An antibody Fv against a copper chaperone from Jonquetella

A loop phenylalanine, ringed by residues from both antibody chains, is the most distinctive feature of this site on a copper chaperone from Jonquetella. Near it lie a second phenylalanine, a strand and the end of a helix. All structures and binding effects described here are computed predictions, not measurements.

Target: MGKRVYDVPDMHCEHCKKKIAAALKAAGAGFFGCKVSLEERTVTVSKDEIDVPKVLADTGYTATLRQA

Starting binder: VH: QVQLKQSGAELMKPGASVKISCKATGYTFTDYYIEWVKQRPGHGLEWIGEIYPGSGYINYNEKFKGKATLTADTSSNTAYMQLSSLTSEDSAVYYCAREGESDDDYYFSGGMRFWGQGTSVTVSS VL: DIQLTQSPASLSASVGETVTITCRASGNVNGWLAWYQQKQGKSPQLLVYNANNLADGVPSRFSGSGSGTQYSLKINSLQPEDFGNYYCQHYFSRPATFGGGTKLELK

Predicted complex (target, then binder):
Amino acid sequence: MGKRVYDVPDMHCEHCKKKIAAALKAAGAGFFGCKVSLEERTVTVSKDEIDVPKVLADTGYTATLRQA
Amino acid sequence: QVQLKQSGAELMKPGASVKISCKATGYTFTDYYIEWVKQRPGHGLEWIGEIYPGSGYINYNEKFKGKATLTADTSSNTAYMQLSSLTSEDSAVYYCAREGESDDDYYFSGGMRFWGQGTSVTVSS
Amino acid sequence: DIQLTQSPASLSASVGETVTITCRASGNVNGWLAWYQQKQGKSPQLLVYNANNLADGVPSRFSGSGSGTQYSLKINSLQPEDFGNYYCQHYFSRPATFGGGTKLELK
């Protein structure tokens, strides 16, 4: 149930951000604590059941859990 | 400007079903979740569930599974909530609301930013 | 489920006073918490989202703070239009529960 932060270095532009956001919303990330930051090149989610690496990989982006 | 317009008040008999509409204007309907909330007179607020019209993803508060059914029609930019098997405990004002976002970052969830005017449902005893 | 306990349930204050309403969560909500105002006969209105972000159009006399399980809404220099009901809501996990509310009345 913890907050997770993923680095997404391939998120270079607003189009990239929009595609990533849409994919995460479709996977259920919307209302429940989600942030897509182009400035930080990160995705933050509160929802443990969302497989962010898989959702982003299916969309053409690499996501790496920051907190190892 | 973002606007959510809900259908009018309903007076219903026990055991019936009612369908409340929430028509969205002023934004791209498929890009945002629509939240649904129940408020009984003199009571707090209860989150019923949400729908993402872009994919049809739906998430319910477990308390309302079997009571509420959420749908969305992207051709009319309208979200719906159907309440089934009505009892006096279903008498309430029901709201739809759209999630917000931050100006600086793309937050999916900036609370429930835009609210419909509410739909009063009264179930006769 | 994460429960939110608001304090106080009711508060009387005068125009010009500063008041603080608190919201305690039964589990860590990690700053995914909003505050709403609801005047009688009206829809709720978002005041603060993500614990400390002021929603567009909300006067700067409103502010939110807190982290973890403890959150507060502060209203500086109360105005006549600020009387009404206030609710907190978390959206960290399902269900997105609301606090029980705080009624702010003119003394």
């Amino acid at each position: 149930m913890g907050k997770r932060v993923y680095d997404v270095p391939d998120m270079h532009c607003e189009h990239c951000k929009k595609k990533i956001a849409a994919a995460l919303k479709a996977a259920g990330a919307g209302f429940f604590g989600c942030k897509v930051s182009l400035e930080e090149r990160t995705v933050t989610v509160s929802k443990d059941e969302i497989d962010v690496p898989k959702v982003l990989a299916d969309t053409g982006y690499t996501a790496t859990l920051r907190q190892a | 400007q973002v606007q959510l317009k809900q259908s009018g008040a309903e007076l219903m008999k026990p055991g019936a079903s009612v369908k409340i509409s929430c028509k969205a204007t002023g934004y791209t309907f498929t890009d945002y979740y629509i939240e649904w909330v129940k408020q009984r007179p003199g009571h707090g607020l209860e989150w019923i569930g949400e729908i993402y019209p872009g994919s049809g993803y739906i998430n319910y508060n477990e308390k309302f599974k079997g009571k509420a059914t959420l749908t969305a029609d992207t051709s009319s930019n309208t979200a719906y909530m159907q309440l089934s098997s009505l009892t006096s405990e279903d008498s309430a004002v029901y709201y739809c609301a759209r999630e917000g976002e931050s100006d600086d970052d793309y937050y999916f969830s900036g609370g429930m930013r835009f609210w419909g005017q509410g739909t009063s449902v009264t179930v006769s005893s | 489920d994460i429960q939110l306990t608001q304090s106080p349930a009711s508060l009387s204050a005068s125009v010009g006073e500063t008041v603080t309403i608190t919201c305690r969560a039964s589990g860590n909500v990690n700053g995914w918490l909003a505050w709403y105002q609801q005047k009688q006969g009206k829809s709720p209105q978002l005041l603060v989202y993500n614990a400390n972000n002021l929603a567009d159009g909300v006067p700067s006399r409103f502010s939110g703070s807190g982290s973890g399980t403890q959150y507060s809404l502060k209203i500086n220099s109360l105005q006549p239009e600020d009387f009404g009901n206030y609710y907190c809501q978390h959206y960290f996990s399902r269900p997105a529960t609301f606090g029980g509310g705080t009624k702010l009345e003119l003394k």

Binder residues are marked HC (heavy chain) or LC (light chain), and target residues have no prefix. Numbering runs sequentially along each chain. The two phenylalanines are F31 and F32. HC CDR1 and CDR2 meet the helix at K25 and A26, while HC CDR3 follows the strand from C34 to V36. Each candidate is made from the parent sequence, the best design so far.

The first candidate combines HC Y52→G and HC S109→T, and is predicted to bind worse than the parent sequence. Glycine gives up the contact that the CDR2 tyrosine makes with K25 and A26. In CDR3, threonine still touches F31 but loses the serine's hydrogen bond to its backbone. Either loss could be responsible.

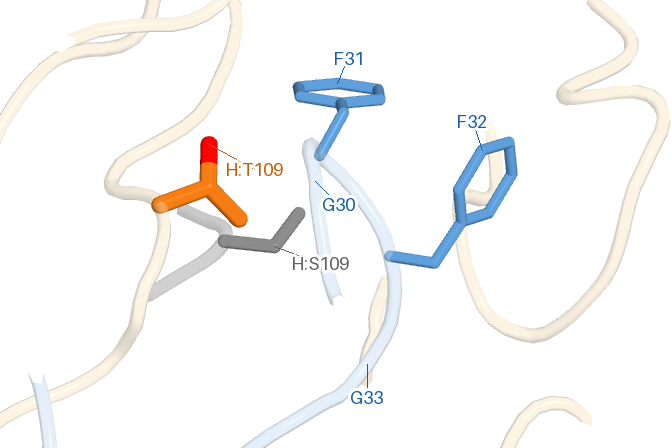
HC S109→T beside G30, F31, F32 and G33, with the old side chain in gray, the new one in orange and target residues in blue. Only one of the repeated predictions is pictured each time, with dashes for its possible hydrogen bonds; some don't hold up in repeat predictions, and the text doesn't count them.

When introduced into the binder, HC M112→W is predicted to impair binding. Both side chains reach F31 from CDR3, but with tryptophan the hydrogen bonds from HC Y106 to V36 and from HC S109 to F31 disappear. The larger ring may displace the rest of the loop.

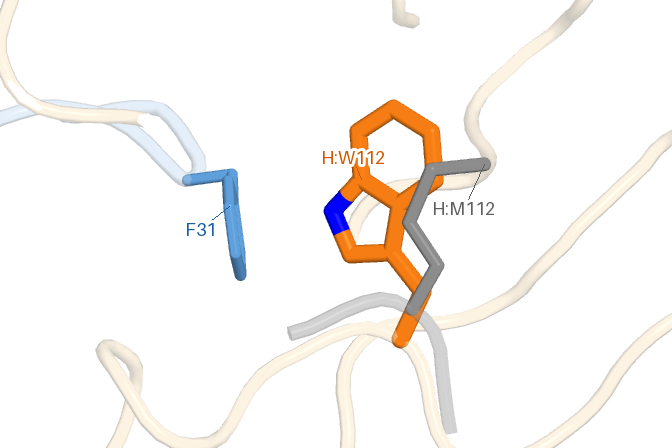
HC M112→W beside F31, with the old binder laid onto the new pose.

HC S55→D and HC N59→P, both in CDR2, bring predicted binding down. Aspartate rests on A26 as serine does, and proline gives up only glancing contact with F32 and K47. Farther away, HC S109 loses its hold on F31, so the cost may be indirect.

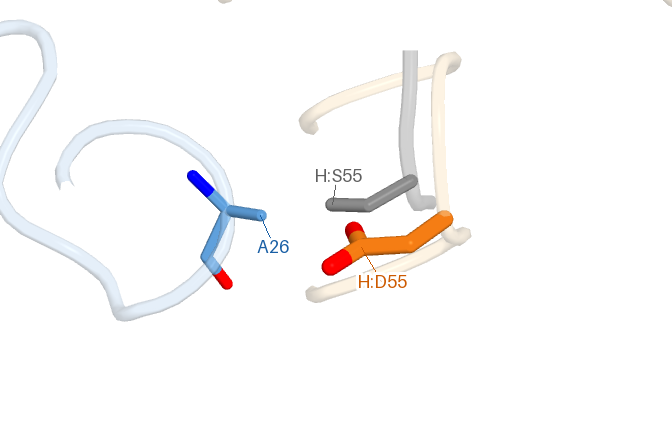
HC S55→D beside A26.

With HC Y52→L and HC Y106→D, the binder is expected to hold the target far less firmly. In the parent sequence, HC Y52 covers K25 and A26, while HC Y106 in CDR3 lies against K17 and V36. Both aromatic surfaces go at once, and the modelled complex is too uncertain to show what replaces them.

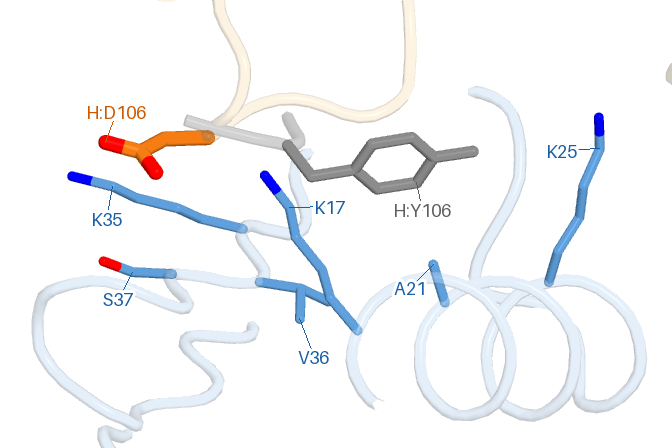
HC Y106→D with K17, K35, V36 and S37.

The variant carrying HC Y52→E and LC Y91→W is predicted to be a much weaker binder than the parent sequence. LC Y91, in CDR3, normally touches F31 and pairs its backbone with G33. Tryptophan might crowd this spot, but no reliable structure emerges, and the loss of HC Y52 could be enough in itself.

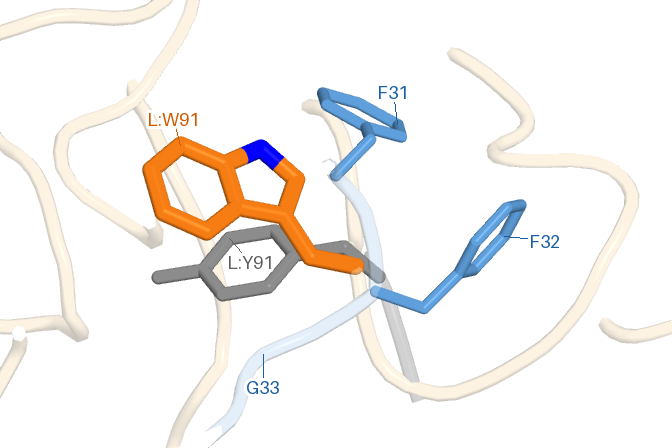
LC Y91→W with F31, F32 and G33.

Relative to the parent sequence, HC Y52→S alone is predicted to bind far worse. The new contacts cannot be placed with confidence, but this candidate isolates the position. Every replacement tried accompanies a decline, which suggests that K25 and A26 need the broad face of the tyrosine ring.

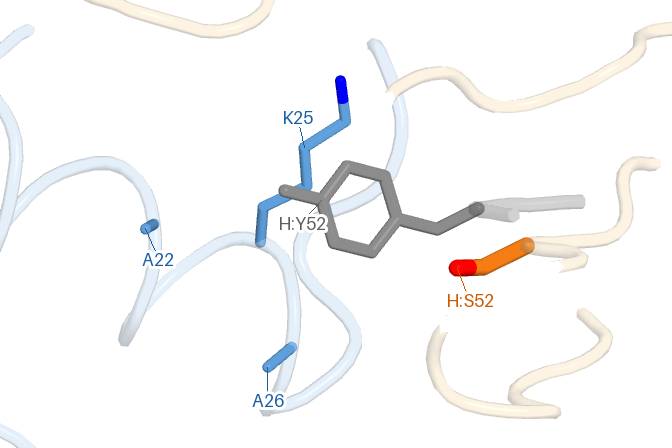
HC Y52→S with A22, K25 and A26.

Introducing HC F108→W has little effect on predicted binding, and the parent sequence is kept. This CDR3 phenylalanine fits between helix and strand, touching A21, L24, K25, A29, G30, C34 and V36. Tryptophan touches only C34 and K35 and loses the backbone pairing with C34. New contacts from HC S55 to A26 and from HC Y57 to A27 may compensate.

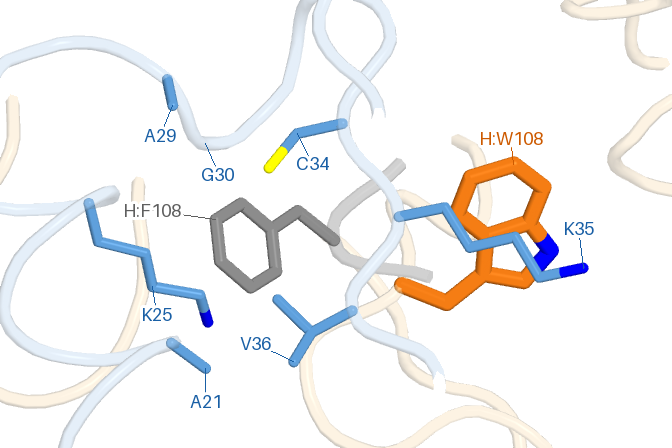
HC F108→W with A21, K25, C34, K35 and V36.

HC E99→I and HC F108→I, both in CDR3, bring predicted binding up. HC I99 trades a salt bridge with K25 and a hydrogen bond to the F31 backbone for nonpolar contact with F31, and HC E50 now bonds to that backbone instead. HC I108 keeps most of the phenylalanine's neighbors, though it loses V36 and the backbone pairing with C34. A hydrocarbon plausibly suits the surroundings of F31 better than a carboxylate, but neither mutation is tested alone. Both are carried forward.

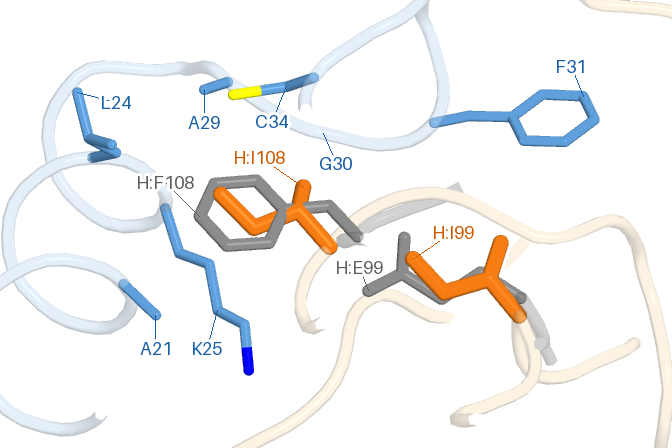
HC F108→I and HC E99→I with A21, L24, K25, F31 and C34.

With HC Y33→L, the binder is modelled as holding the target much less firmly. The CDR1 tyrosine lies along K25, A29 and G30 and hydrogen-bonds to the K25 backbone. Leucine, shorter and without a hydroxyl, touches only G30 and F31. An anchor on the end of the helix appears to be lost.

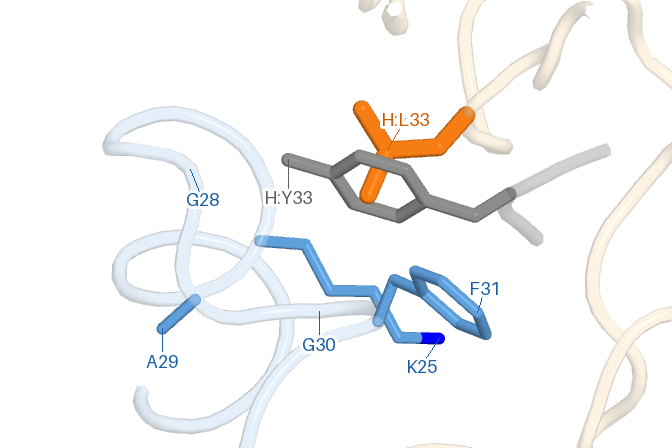
HC Y33→L with K25, A29, G30 and F31.

The variant with HC Y33→E and LC R94→S is a far weaker predicted binder than the parent sequence. Glutamate bonds to the G30 backbone but leaves K25, as does HC Y52. Serine in LC CDR3 retains the arginine's contact with F32. The resemblance to the leucine candidate points toward HC Y33, although the serine may contribute.

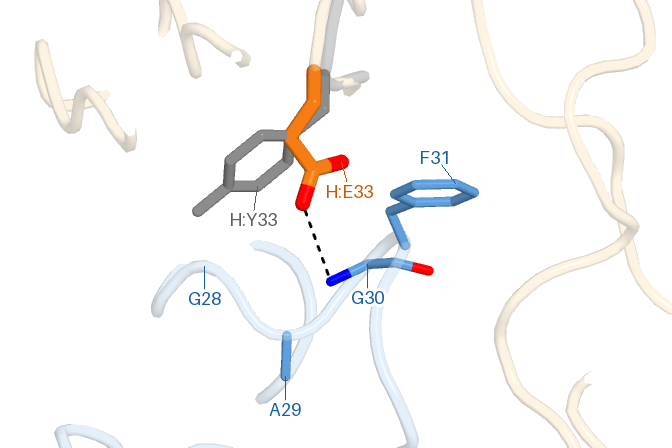
HC Y33→E with G28, A29, G30 and F31, with the old binder laid onto the new pose.

Compared with the parent sequence, HC E50→R is expected to bind far worse. The hydrogen bond from this CDR2 position moves from the backbone of F31 to that of G30, and HC I99 loses contact with F31. A long, positive side chain seems to disturb the fit around the phenylalanine.

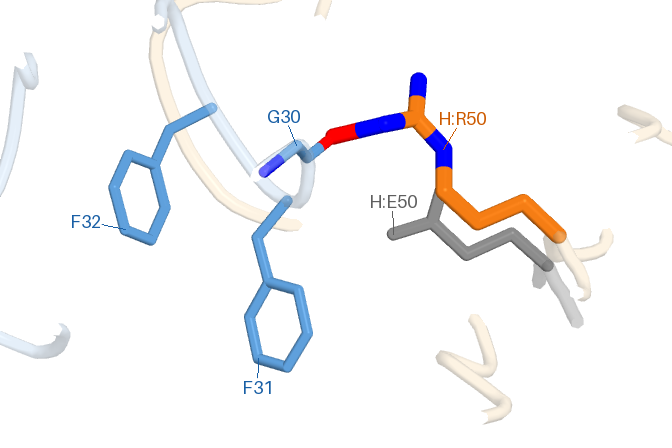
HC E50→R with G30, F31 and F32.

When introduced alone, LC R94→E is predicted to improve binding. Glutamate keeps the contact with F32 and adds a salt bridge to K47, which also gains a hydrogen bond with HC Y57. Pairing with the lysine apparently outweighs having the negative E49 close by. The mutation joins the parent sequence.

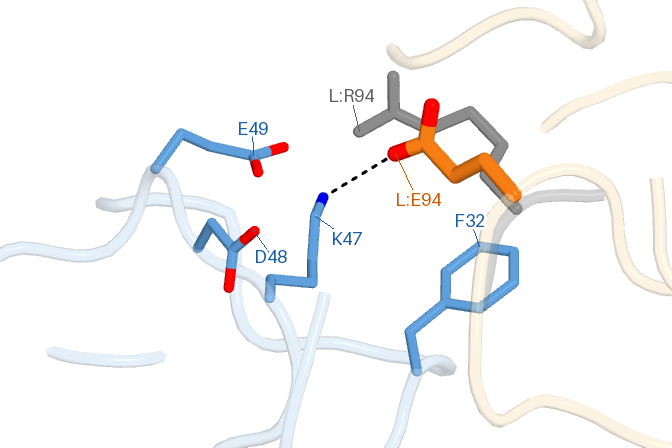
LC R94→E with F32, K47, D48 and E49.

HC E50→W and LC E94→Y send predicted binding sharply down. They remove the carboxylates that engage the F31 backbone and K47, respectively, and put bulky rings in their place. Crowding and lost polar bonds are both plausible causes, but there is no dependable model of the complex to distinguish them.

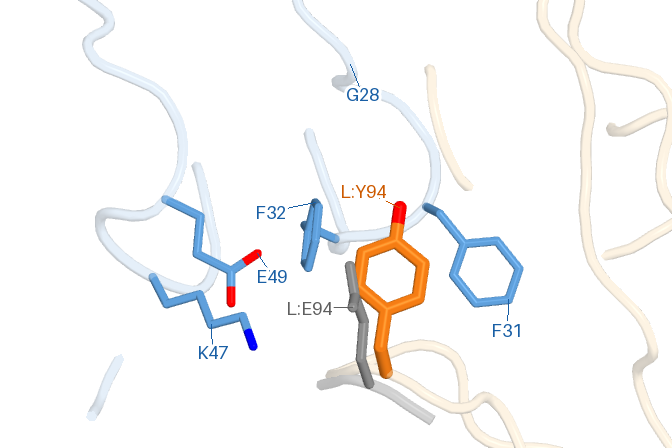
LC E94→Y with F31, F32, K47 and E49.

With HC Y106→N and LC F92→Y, the binder is expected to hold the target more firmly. Asparagine preserves the contacts with K35 and S37 and the backbone pairing with V36, and adds hydrogen bonds to K17 and E39. An amide, being both acceptor and donor, suits these opposite charges. In LC CDR3, tyrosine keeps S46 but loses M1 and G2. The new hydrogen bonds offer an explanation, though the two effects are not separated. Both mutations enter the parent sequence.

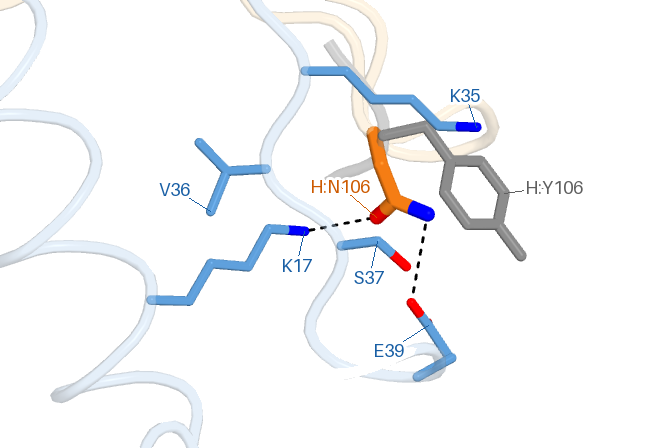
HC Y106→N with K17, K35, V36, S37 and E39.

The variant with HC D104→S and HC Y107→R is about equal to the parent sequence in predicted binding, and is not adopted. HC position 104 makes no lasting target contact with either residue. Arginine lies against K35 as tyrosine does, but brings like charges together. Changes elsewhere may balance out: HC E50 gains a salt bridge with K47, while HC D31 loses its bond to K25.

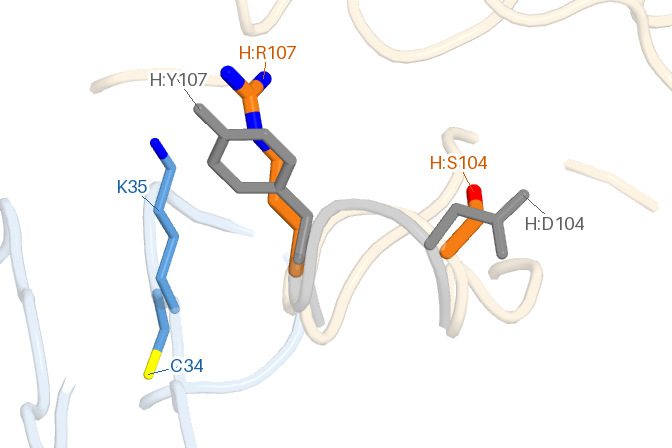
HC Y107→R and HC D104→S with C34 and K35.

Relative to the parent sequence, the candidate with HC N106→S and HC I108→L is predicted to bind worse. Serine holds the V36 backbone but no longer reaches K17 or E39. Leucine gains A21 and V36 while leaving G30, and the adjacent HC S109 loses hydrogen bonds to the backbones of G30 and C34. Either the shorter polar group or the altered branching could be the cause.

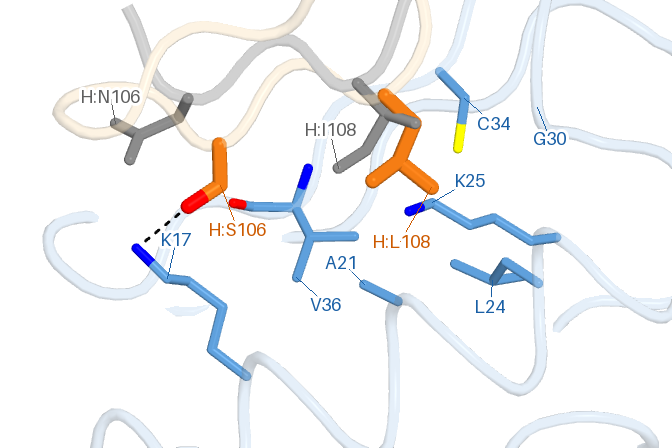
HC I108→L and HC N106→S with K17, A21, K25, G30, C34 and V36.

The best design overall carries HC E99→I, HC Y106→N, HC F108→I, LC F92→Y and LC R94→E. It is predicted to bind far better than the starting binder, and its interface is modelled with confidence.

Final binder: VH: QVQLKQSGAELMKPGASVKISCKATGYTFTDYYIEWVKQRPGHGLEWIGEIYPGSGYINYNEKFKGKATLTADTSSNTAYMQLSSLTSEDSAVYYCARIGESDDDNYISGGMRFWGQGTSVTVSS VL: DIQLTQSPASLSASVGETVTITCRASGNVNGWLAWYQQKQGKSPQLLVYNANNLADGVPSRFSGSGSGTQYSLKINSLQPEDFGNYYCQHYYSEPATFGGGTKLELK

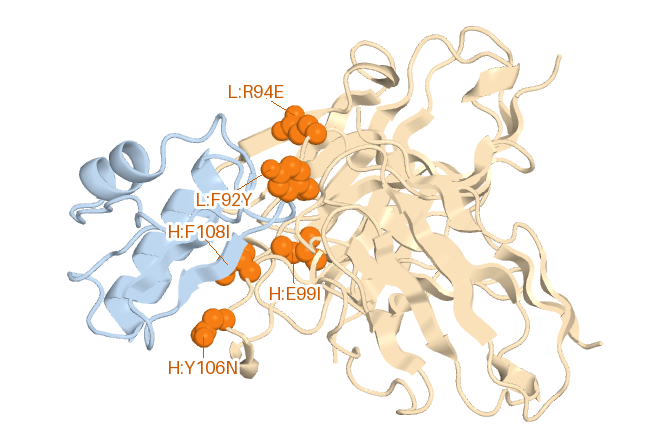
The whole final complex, with the target in pale blue, the binder in pale orange and the side chains that differ from the start as orange spheres.

The predictions favor a close, largely nonpolar enclosure for F31 and F32, formed by HC W47, HC I99, HC M112, LC Y91 and LC A96, with HC E50 alongside and the small HC S109 bonding to the target backbone. At the helix end they favor two tyrosines, HC Y33 and HC Y52, against K25. Along the strand they favor backbone pairing with C34 and V36, an amide at HC 106 that reaches K17 and E39, and a hydrophobic residue such as isoleucine at HC 108, although both substitutions arrive with partner mutations. At LC 94, they favor an acid facing K47.

The changes to avoid, on these predictions, are replacing either helix-facing tyrosine with a smaller side chain, putting arginine at HC 50, and adding bulk beside F31, as tryptophan does at HC 112.